An aspartate stands out among the alanines, valine and leucine on one helix of the target, a DivIVA domain-containing protein from Streptomycetaceae. That helix and its neighbouring loops form the site for a nanobody of 121 residues. All structures and binding outcomes described here are computed predictions, not measurements.

Target sequence: MVTSSEFRGFDVVRRGYERTQVDRYLRALSQTDAAVPAPAFDVAWRGYDRAQVDARVAELLGNRSTSG

Starting nanobody: QVQLVESGGGLVQAGGSLRLSCTASGYTFSPVYMAWYRQAPGKERELVAAIYKGGNTAYADSVKGRFTISRDNTKNTVSLQMDSLKPEDTAVYYCNAIYFDSRTKRLQYFWGQGTQVTVSS

Co-folded model of the target and the binder:
Amino acid sequence: MVTSSEFRGFDVVRRGYERTQVDRYLRALSQTDAAVPAPAFDVAWRGYDRAQVDARVAELLGNRSTSG
Amino acid sequence: QVQLVESGGGLVQAGGSLRLSCTASGYTFSPVYMAWYRQAPGKERELVAAIYKGGNTAYADSVKGRFTISRDNTKNTVSLQMDSLKPEDTAVYYCNAIYFDSRTKRLQYFWGQGTQVTVSS
């Protein structure tokens, strides 16, 4: 069973990161062997809060382990 | 402010080797992501190799087995060992780093000015 410590989402704000781009990027980061470049998110109307996304990306990059 | 300085580029014959280095200056530097990109004339910049803070590495298919990325956090340095060089590896190589500013909770992106690698046949 997958662990219960999954992230639950970001606030949606007037000007935030385009949600599909963020979702796709985070999915790529969760894969153990993914070749993932630096993020490049467009700002969109009703997107994800940029500071919240940036913090989550930093957390995932900082905790990224070798394949497991 | 952080500045990234690349070194180690130059002219080399096919089959040869070069080692690129990228050193951060200006601040204590603890990036969450470091990478090498390259850009050949008339082409888009492409990811060559990345190393994540957790130690995971990734490579473009065209360089797997020939290039090795490594980092030394105590010296704020990332290196790219390039072996078995081919003419198609000719490009300007750019160092990239992502730093998380915990005070502002924002990512900050830094790029070097680039170092030329030319591989002759």

Numbering runs sequentially along each chain, with no antibody scheme. Target residues are always identified as such; all others belong to the nanobody. Each round edits the best design so far, called the reference, which is initially the starting sequence.

Round 1 makes Lys105Arg/Leu107Asn, and the variant ranks far lower. In the reference, CDR3 residue Leu107 rests against target Asp54, Val57 and Ala58, with a backbone hydrogen bond to that aspartate, while Lys105 only grazes the helix. The variant has no reliable pose, perhaps because a polar amide suits this largely nonpolar patch poorly.

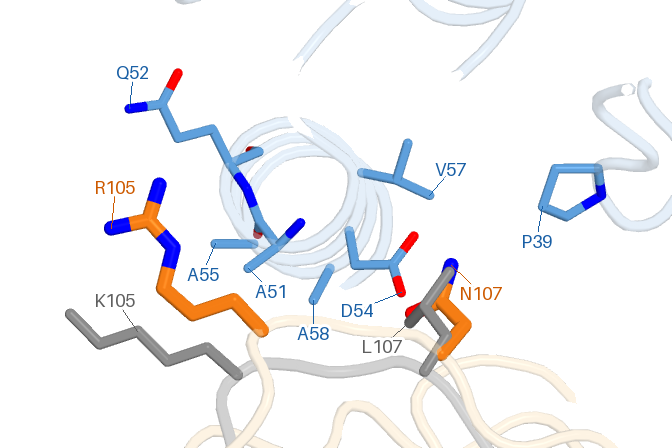
Leu107Asn/Lys105Arg overlaid on the reference pose near target Ala51, Asp54, Val57 and Ala58, with old side chains gray, new ones orange and target residues blue. Throughout, dashed lines are the polar contacts of just the one model drawn; only those that persist from model to model count as bonds in the text.

In round 2, Ile98Ala/Arg106Asn also ranks far lower. Ile98 touches target Ala38, and Arg106 forms a salt bridge with target Asp54, although it lies near the like-charged target Arg50. The edits remove both bulk and charge, and the model cannot place the variant with confidence.

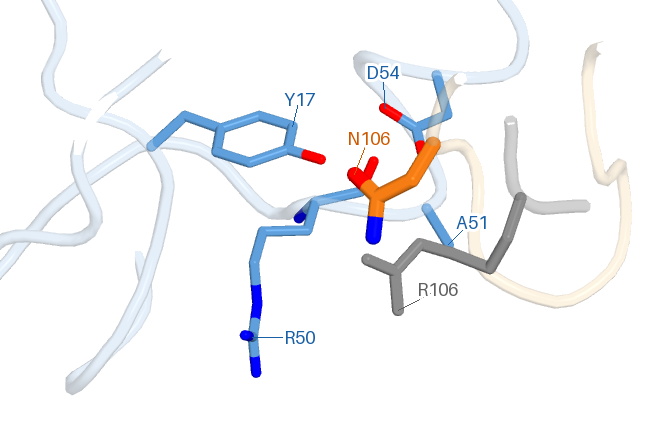
Arg106Asn overlaid on the reference pose near target Arg50, Ala51 and Asp54.

Round 3, Gly55Ile/Leu107Gln, falls far down the ranking. Gly55 in CDR2 has no steady contact to lose, whereas Leu107 again gives way to an amide. Without a dependable pose, lost helix packing cannot be separated from strain at the former glycine.

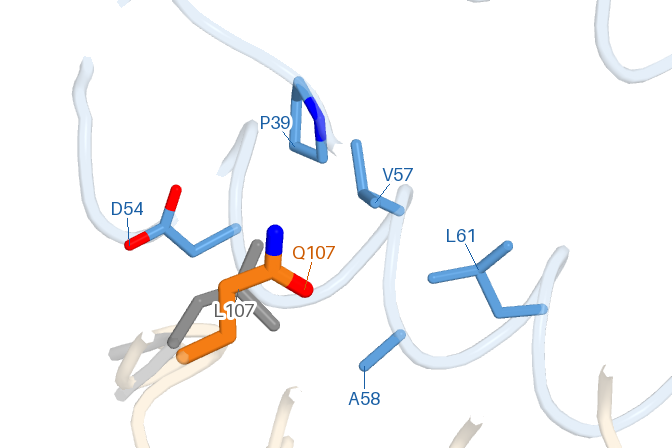
Leu107Gln overlaid on the reference pose near target Asp54, Val57 and Ala58.

Round 4 introduces Ala58Ser/Phe100Tyr, which ranks higher and becomes the reference. In CDR2, Ser58 keeps the alanine's contact with target Ala35 and adds a hydrogen bond to the backbone of target Asp33. Tyr100 covers target Asp54, Ala55 and Ala58 as the phenylalanine did. Elsewhere, Arg106 gains a hydrogen bond to target Tyr17, and Asn56 leaves target Arg64. A small hydroxyl suits exposed loop backbone, but either edit could supply the gain.

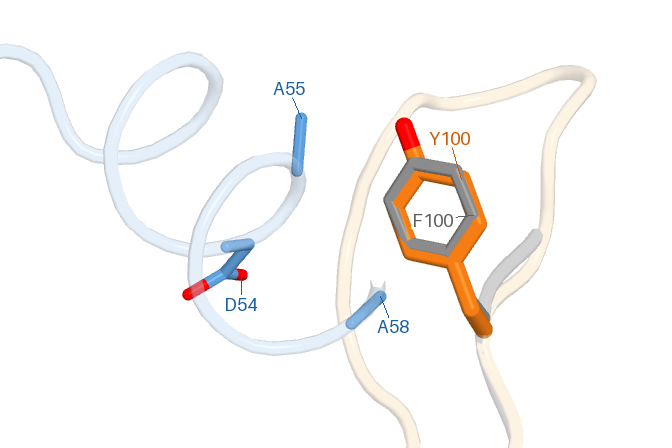
Phe100Tyr beside target Asp54, Ala55 and Ala58.

With Lys105Arg/Tyr109His, round 5 ranks far lower. Arg105 settles against target Ala51. In CDR3, Tyr109 covers target Ala38 and Pro39, but histidine keeps only the proline, and framework Tyr37 loses target Pro37. The smaller, more polar ring may cover this nonpolar loop less well.

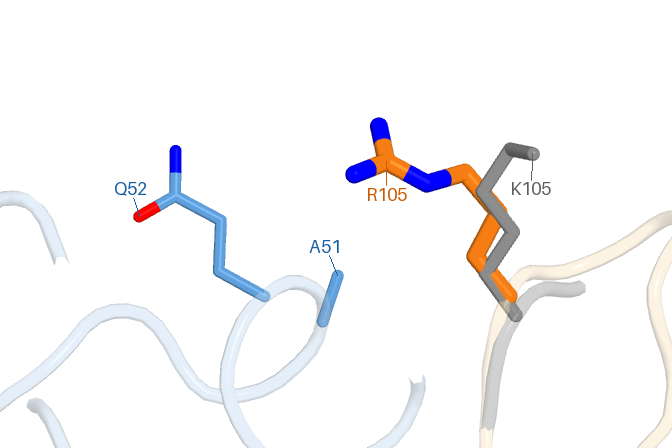
Lys105Arg beside target Ala51 and Gln52.

Tyr52Phe/Asn96Ser, in round 6, ranks far below the reference. Tyr52 in CDR2 lies against target Leu61 and Arg64 and hydrogen bonds to the arginine, while Asn96 scarcely reaches target Ala38. No trustworthy pose emerges. The missing tyrosine hydroxyl is a plausible cause, though Asn96 could also support the nanobody's own structure.

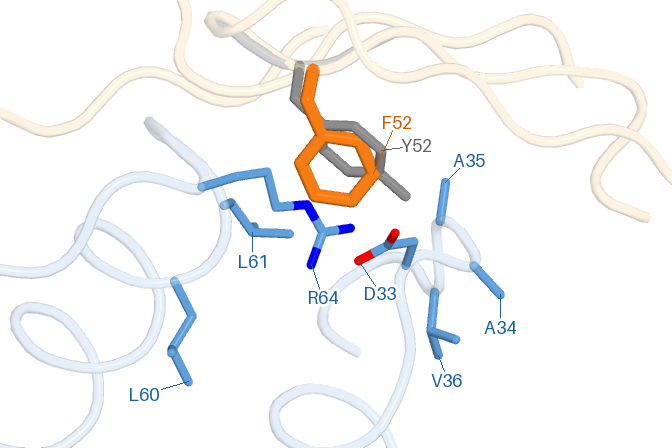
Tyr52Phe near target Val36, Leu61 and Arg64.

Round 7 combines Gly54Leu/Ser58Trp/Tyr109Asn and ranks far lower. Leu54 reaches target Asn63, and Ile98 gains target Leu61. However, Trp58 lacks the serine's bond to target Asp33, Asn109 only brushes target Ala38 and Pro39, and both Tyr37 and Leu47 lose target Pro37. The new packing apparently cannot repay a looser hold on this loop.

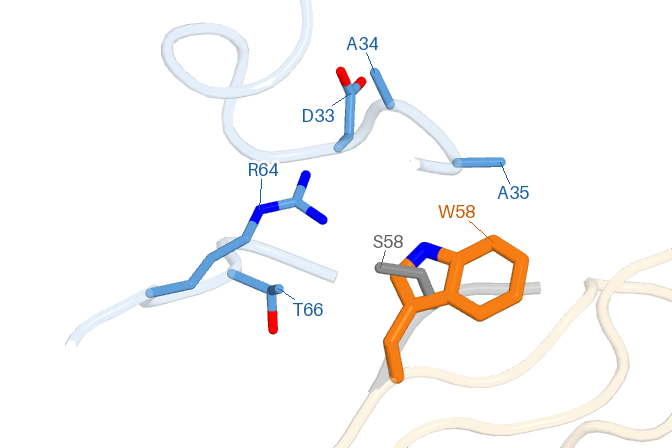
Ser58Trp near target Asp33, Ala34 and Ala35.

The ranking is essentially unchanged by Tyr33Met/Lys105Arg in round 8, so the reference stays. In CDR1, Met33 retains contact with target Leu61 but loses the tyrosine's hydrogen bond to the backbone of target Val36. Arg105 meets target Ala51, Asn56 gains target Thr66, and Tyr37 again loses target Pro37. Since Arg105 and that loss are tolerated here, His109 becomes the likelier cause of the drop in round 5.

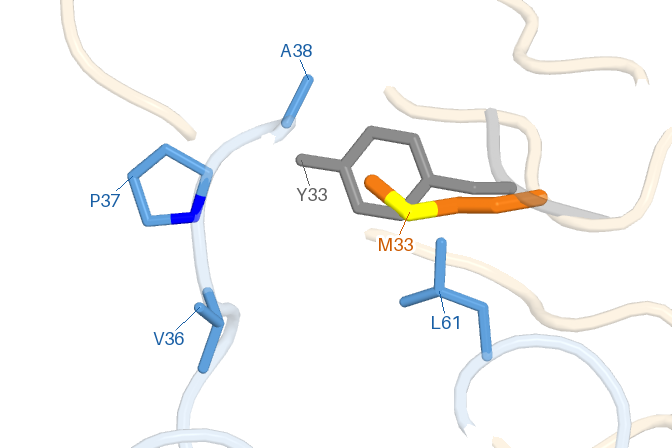
Tyr33Met near target Val36 and Leu61.

Round 9 tries Tyr33Phe/Leu107Met, which ranks far lower. The placement becomes uncertain. Round 8 suggests that the Tyr33 hydroxyl is dispensable, so suspicion falls on Met107: nonpolar character alone may not replace leucine's branched shape against the helix.

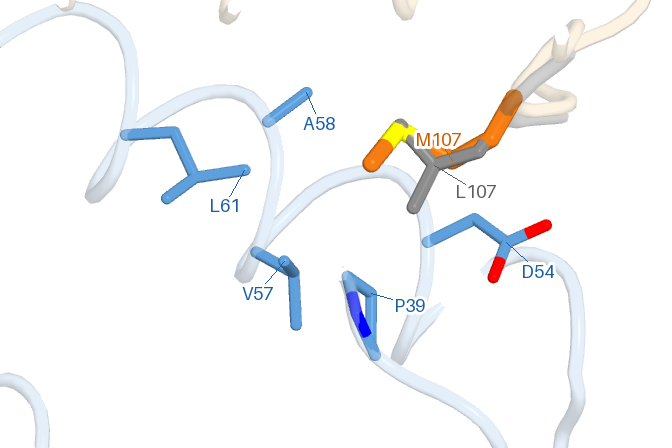
Leu107Met near target Asp54, Val57 and Ala58.

A far lower rank follows Gly54Phe/Ile98Leu/Arg106Phe in round 10. Phenylalanine cannot reproduce the bonds from Arg106 to target Asp54 and Tyr17, while the other edits enlarge a CDR2 glycine and reshape the contact with target Ala38. The complex is too uncertain to show which matters.

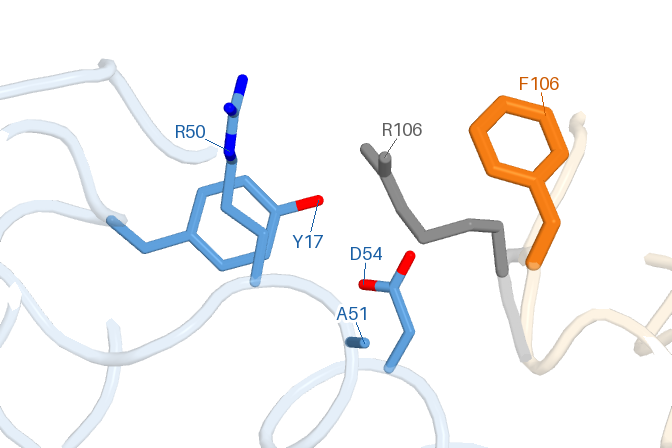
Arg106Phe overlaid on the reference pose near target Tyr17, Arg50 and Asp54.

In round 11, Tyr59Trp/Ile98Trp/Leu107His ranks far lower, with no credible pose. Tyr59 only skims target Ala35, but the other edits put rings where aliphatic side chains meet target Ala38 and the helix. Crowding is one possible explanation.

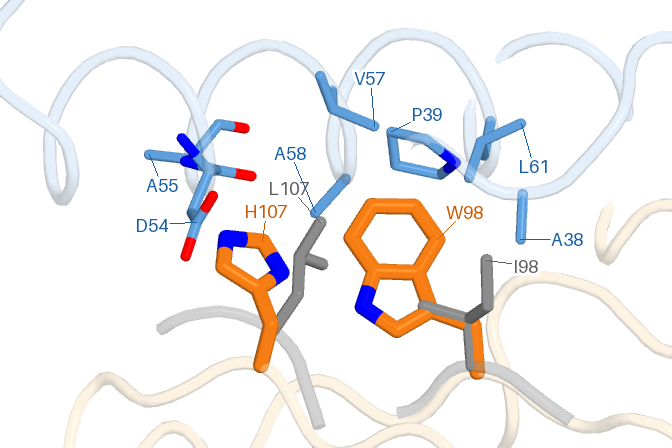
Leu107His/Ile98Trp overlaid on the reference pose near target Ala38, Asp54 and Val57.

Leu107Ser/Tyr109Arg leaves round 12 ranked far lower. Serine is probably too short to cover target Val57 and Ala58, and arginine brings charge to the nonpolar target Ala38 and Pro39. The model finds no settled arrangement.

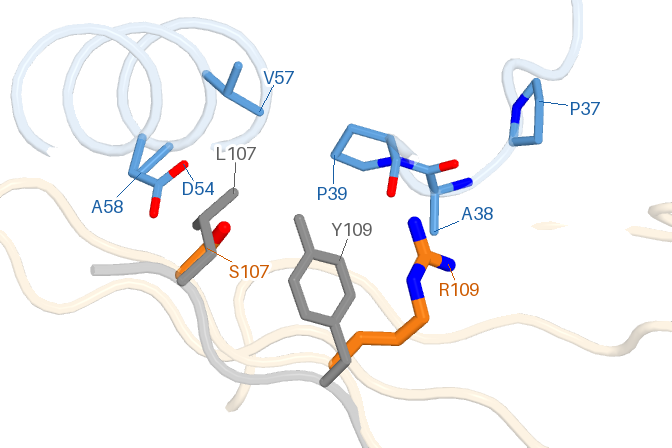
Leu107Ser/Tyr109Arg overlaid on the reference pose near target Ala38, Pro39, Val57 and Ala58.

Round 13 makes Tyr52Glu/Arg106Asp, and it ranks far lower. Glutamate might pair with target Arg64, but it gives up the ring against target Leu61. Aspartate at 106 would face the like charge of target Asp54. Both readings are inferences, since the pose is unresolved.

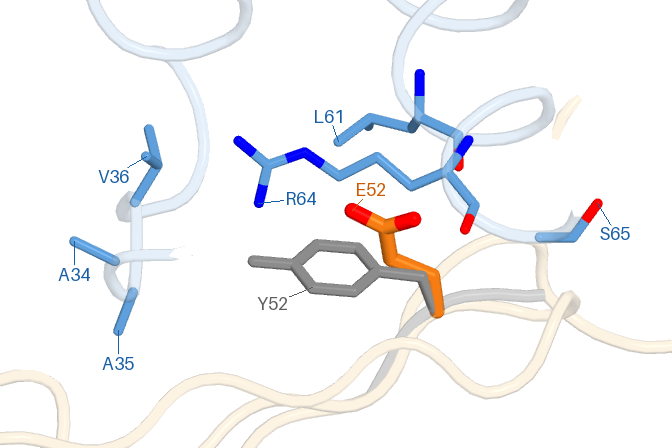
Tyr52Glu overlaid on the reference pose near target Leu61 and Arg64.

Round 14, Tyr33Gln/Met34Glu, ranks higher and is carried forward. Gln33 gives up the bond to target Val36 and only grazes target Leu61, while position 34 has no steady contact before or after. Tyr37 loses target Pro37, Ile98 loses target Ala38, and Arg106 loses target Tyr17. The contacts do not explain this gain.

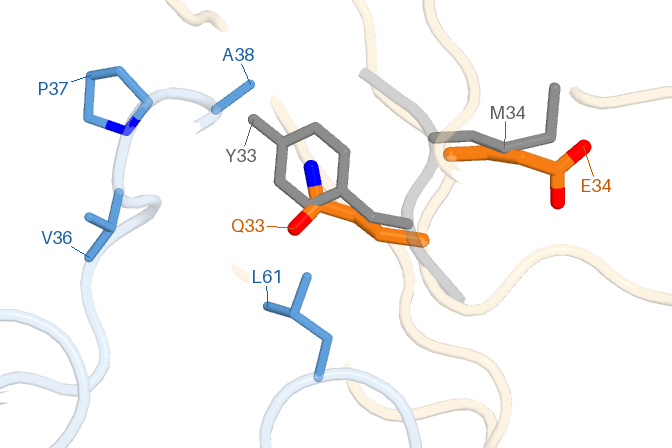
Tyr33Gln/Met34Glu near target Val36, Ala38 and Leu61.

Against this new reference, Tyr59Trp/Leu107Val/Tyr109His ranks far lower in round 15. Valine shortens the reach toward the helix, histidine repeats a suspect edit over target Ala38 and Pro39, and tryptophan enlarges a marginal contact. No convincing pose is found.

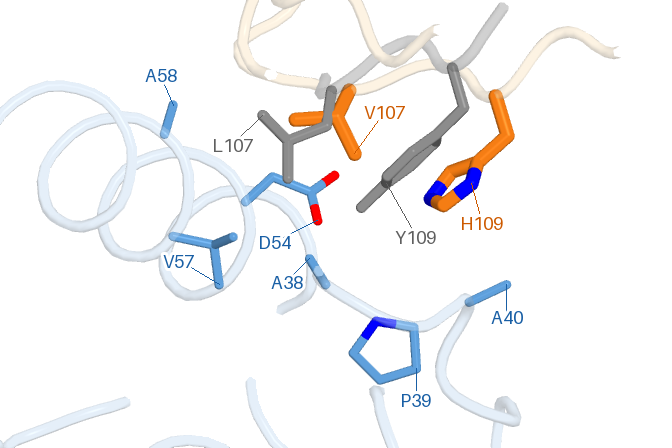
Leu107Val/Tyr109His near target Ala38, Pro39, Val57 and Ala58.

In round 16, Tyr100Ile/Leu107Ile ranks far lower as well. Both positions normally cover target Asp54 and Ala58, and the variant cannot be placed reliably. Isoleucine lacks tyrosine's flat face and branches closer to the backbone than leucine, so either edit could spoil the fit.

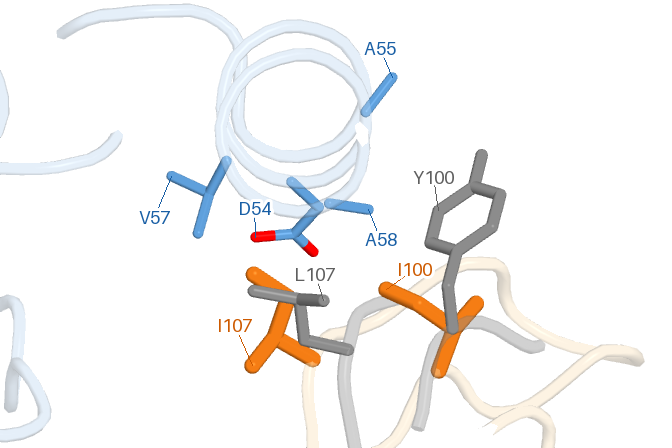
Leu107Ile/Tyr100Ile near target Asp54, Ala55, Val57 and Ala58.

Thr57Gln/Leu107Tyr gives round 17 a far lower rank and an uncertain pose. Thr57 in CDR2 bonds to target Thr66 through its backbone, which glutamine could in principle preserve. A bulky ring replacing Leu107 against the helix seems the likelier problem.

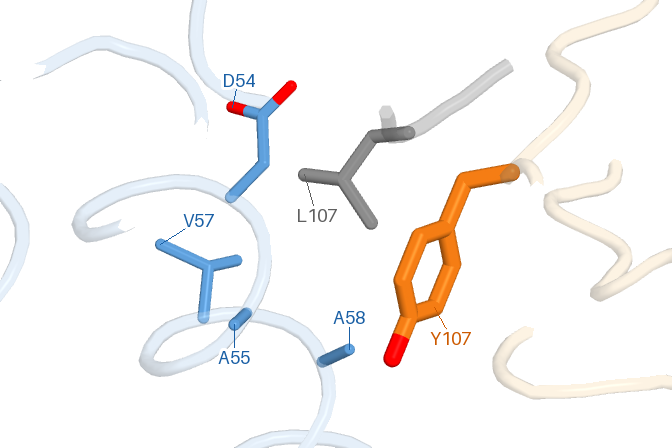
Leu107Tyr overlaid on the reference pose near target Asp54, Val57 and Ala58.

Round 18 brings Gly54Asn/Lys105Arg/Gln108Asp, which ranks higher and becomes the reference. Where glycine hardly reached target Gly62, Asn54 forms a backbone-to-backbone hydrogen bond with it, touches target Asn63 and bonds to the backbone of target Arg64. Ser58 also gains a bond to that arginine. Arg105 meets target Ala51, and position 108 still has no steady contact. An amide suits the exposed backbone at the helix end, making Asn54 a plausible, though not isolated, source of the gain.

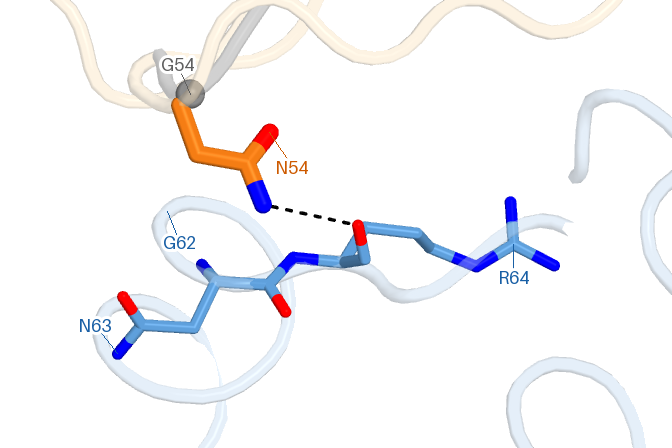
Gly54Asn beside target Gly62, Asn63 and Arg64.

This design is the best overall, ranking far higher than the start, with a confidently predicted interface. It carries Tyr33Gln/Met34Glu/Gly54Asn/Ala58Ser/Phe100Tyr/Lys105Arg/Gln108Asp.

Final nanobody: QVQLVESGGGLVQAGGSLRLSCTASGYTFSPVQEAWYRQAPGKERELVAAIYKNGNTSYADSVKGRFTISRDNTKNTVSLQMDSLKPEDTAVYYCNAIYYDSRTRRLDYFWGQGTQVTVSS

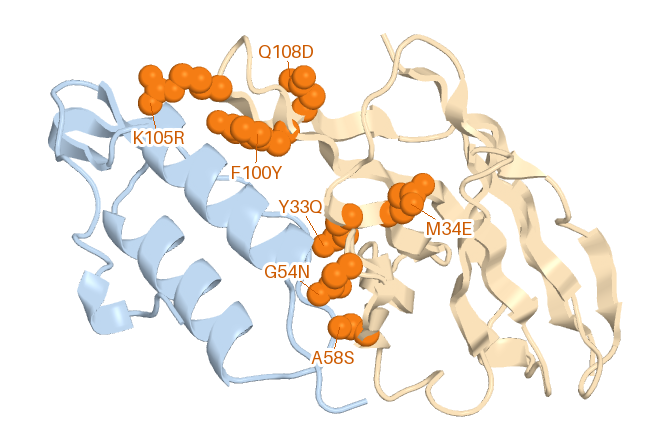
The final complex, with the target pale blue, the nanobody pale orange and side chains that differ from the start as orange spheres.

On the target helix, the predictions favor leucine at nanobody position 107 and an aromatic ring at 100, together covering target Asp54, Ala55, Val57 and Ala58. Every variant replacing Leu107 ranks far lower, although each carries other edits. On the target's Ala35 to Pro39 loop, they favor Tyr109, supported by framework Tyr37 and Leu47. Around the helix end, they favor Tyr52 against target Leu61 and Arg64, with small polar side chains at 54, 56 and 58 bonding to exposed target backbone.

Positions 33 and 105 tolerate change. Ile98 and Arg106 are best kept, since variants replacing them rank far lower, even though neither is among the final design's main contacts. The predictions argue against reshaping Leu107, giving up the tyrosine at 52 or 109, and placing bulky nonpolar side chains at 54 or 58.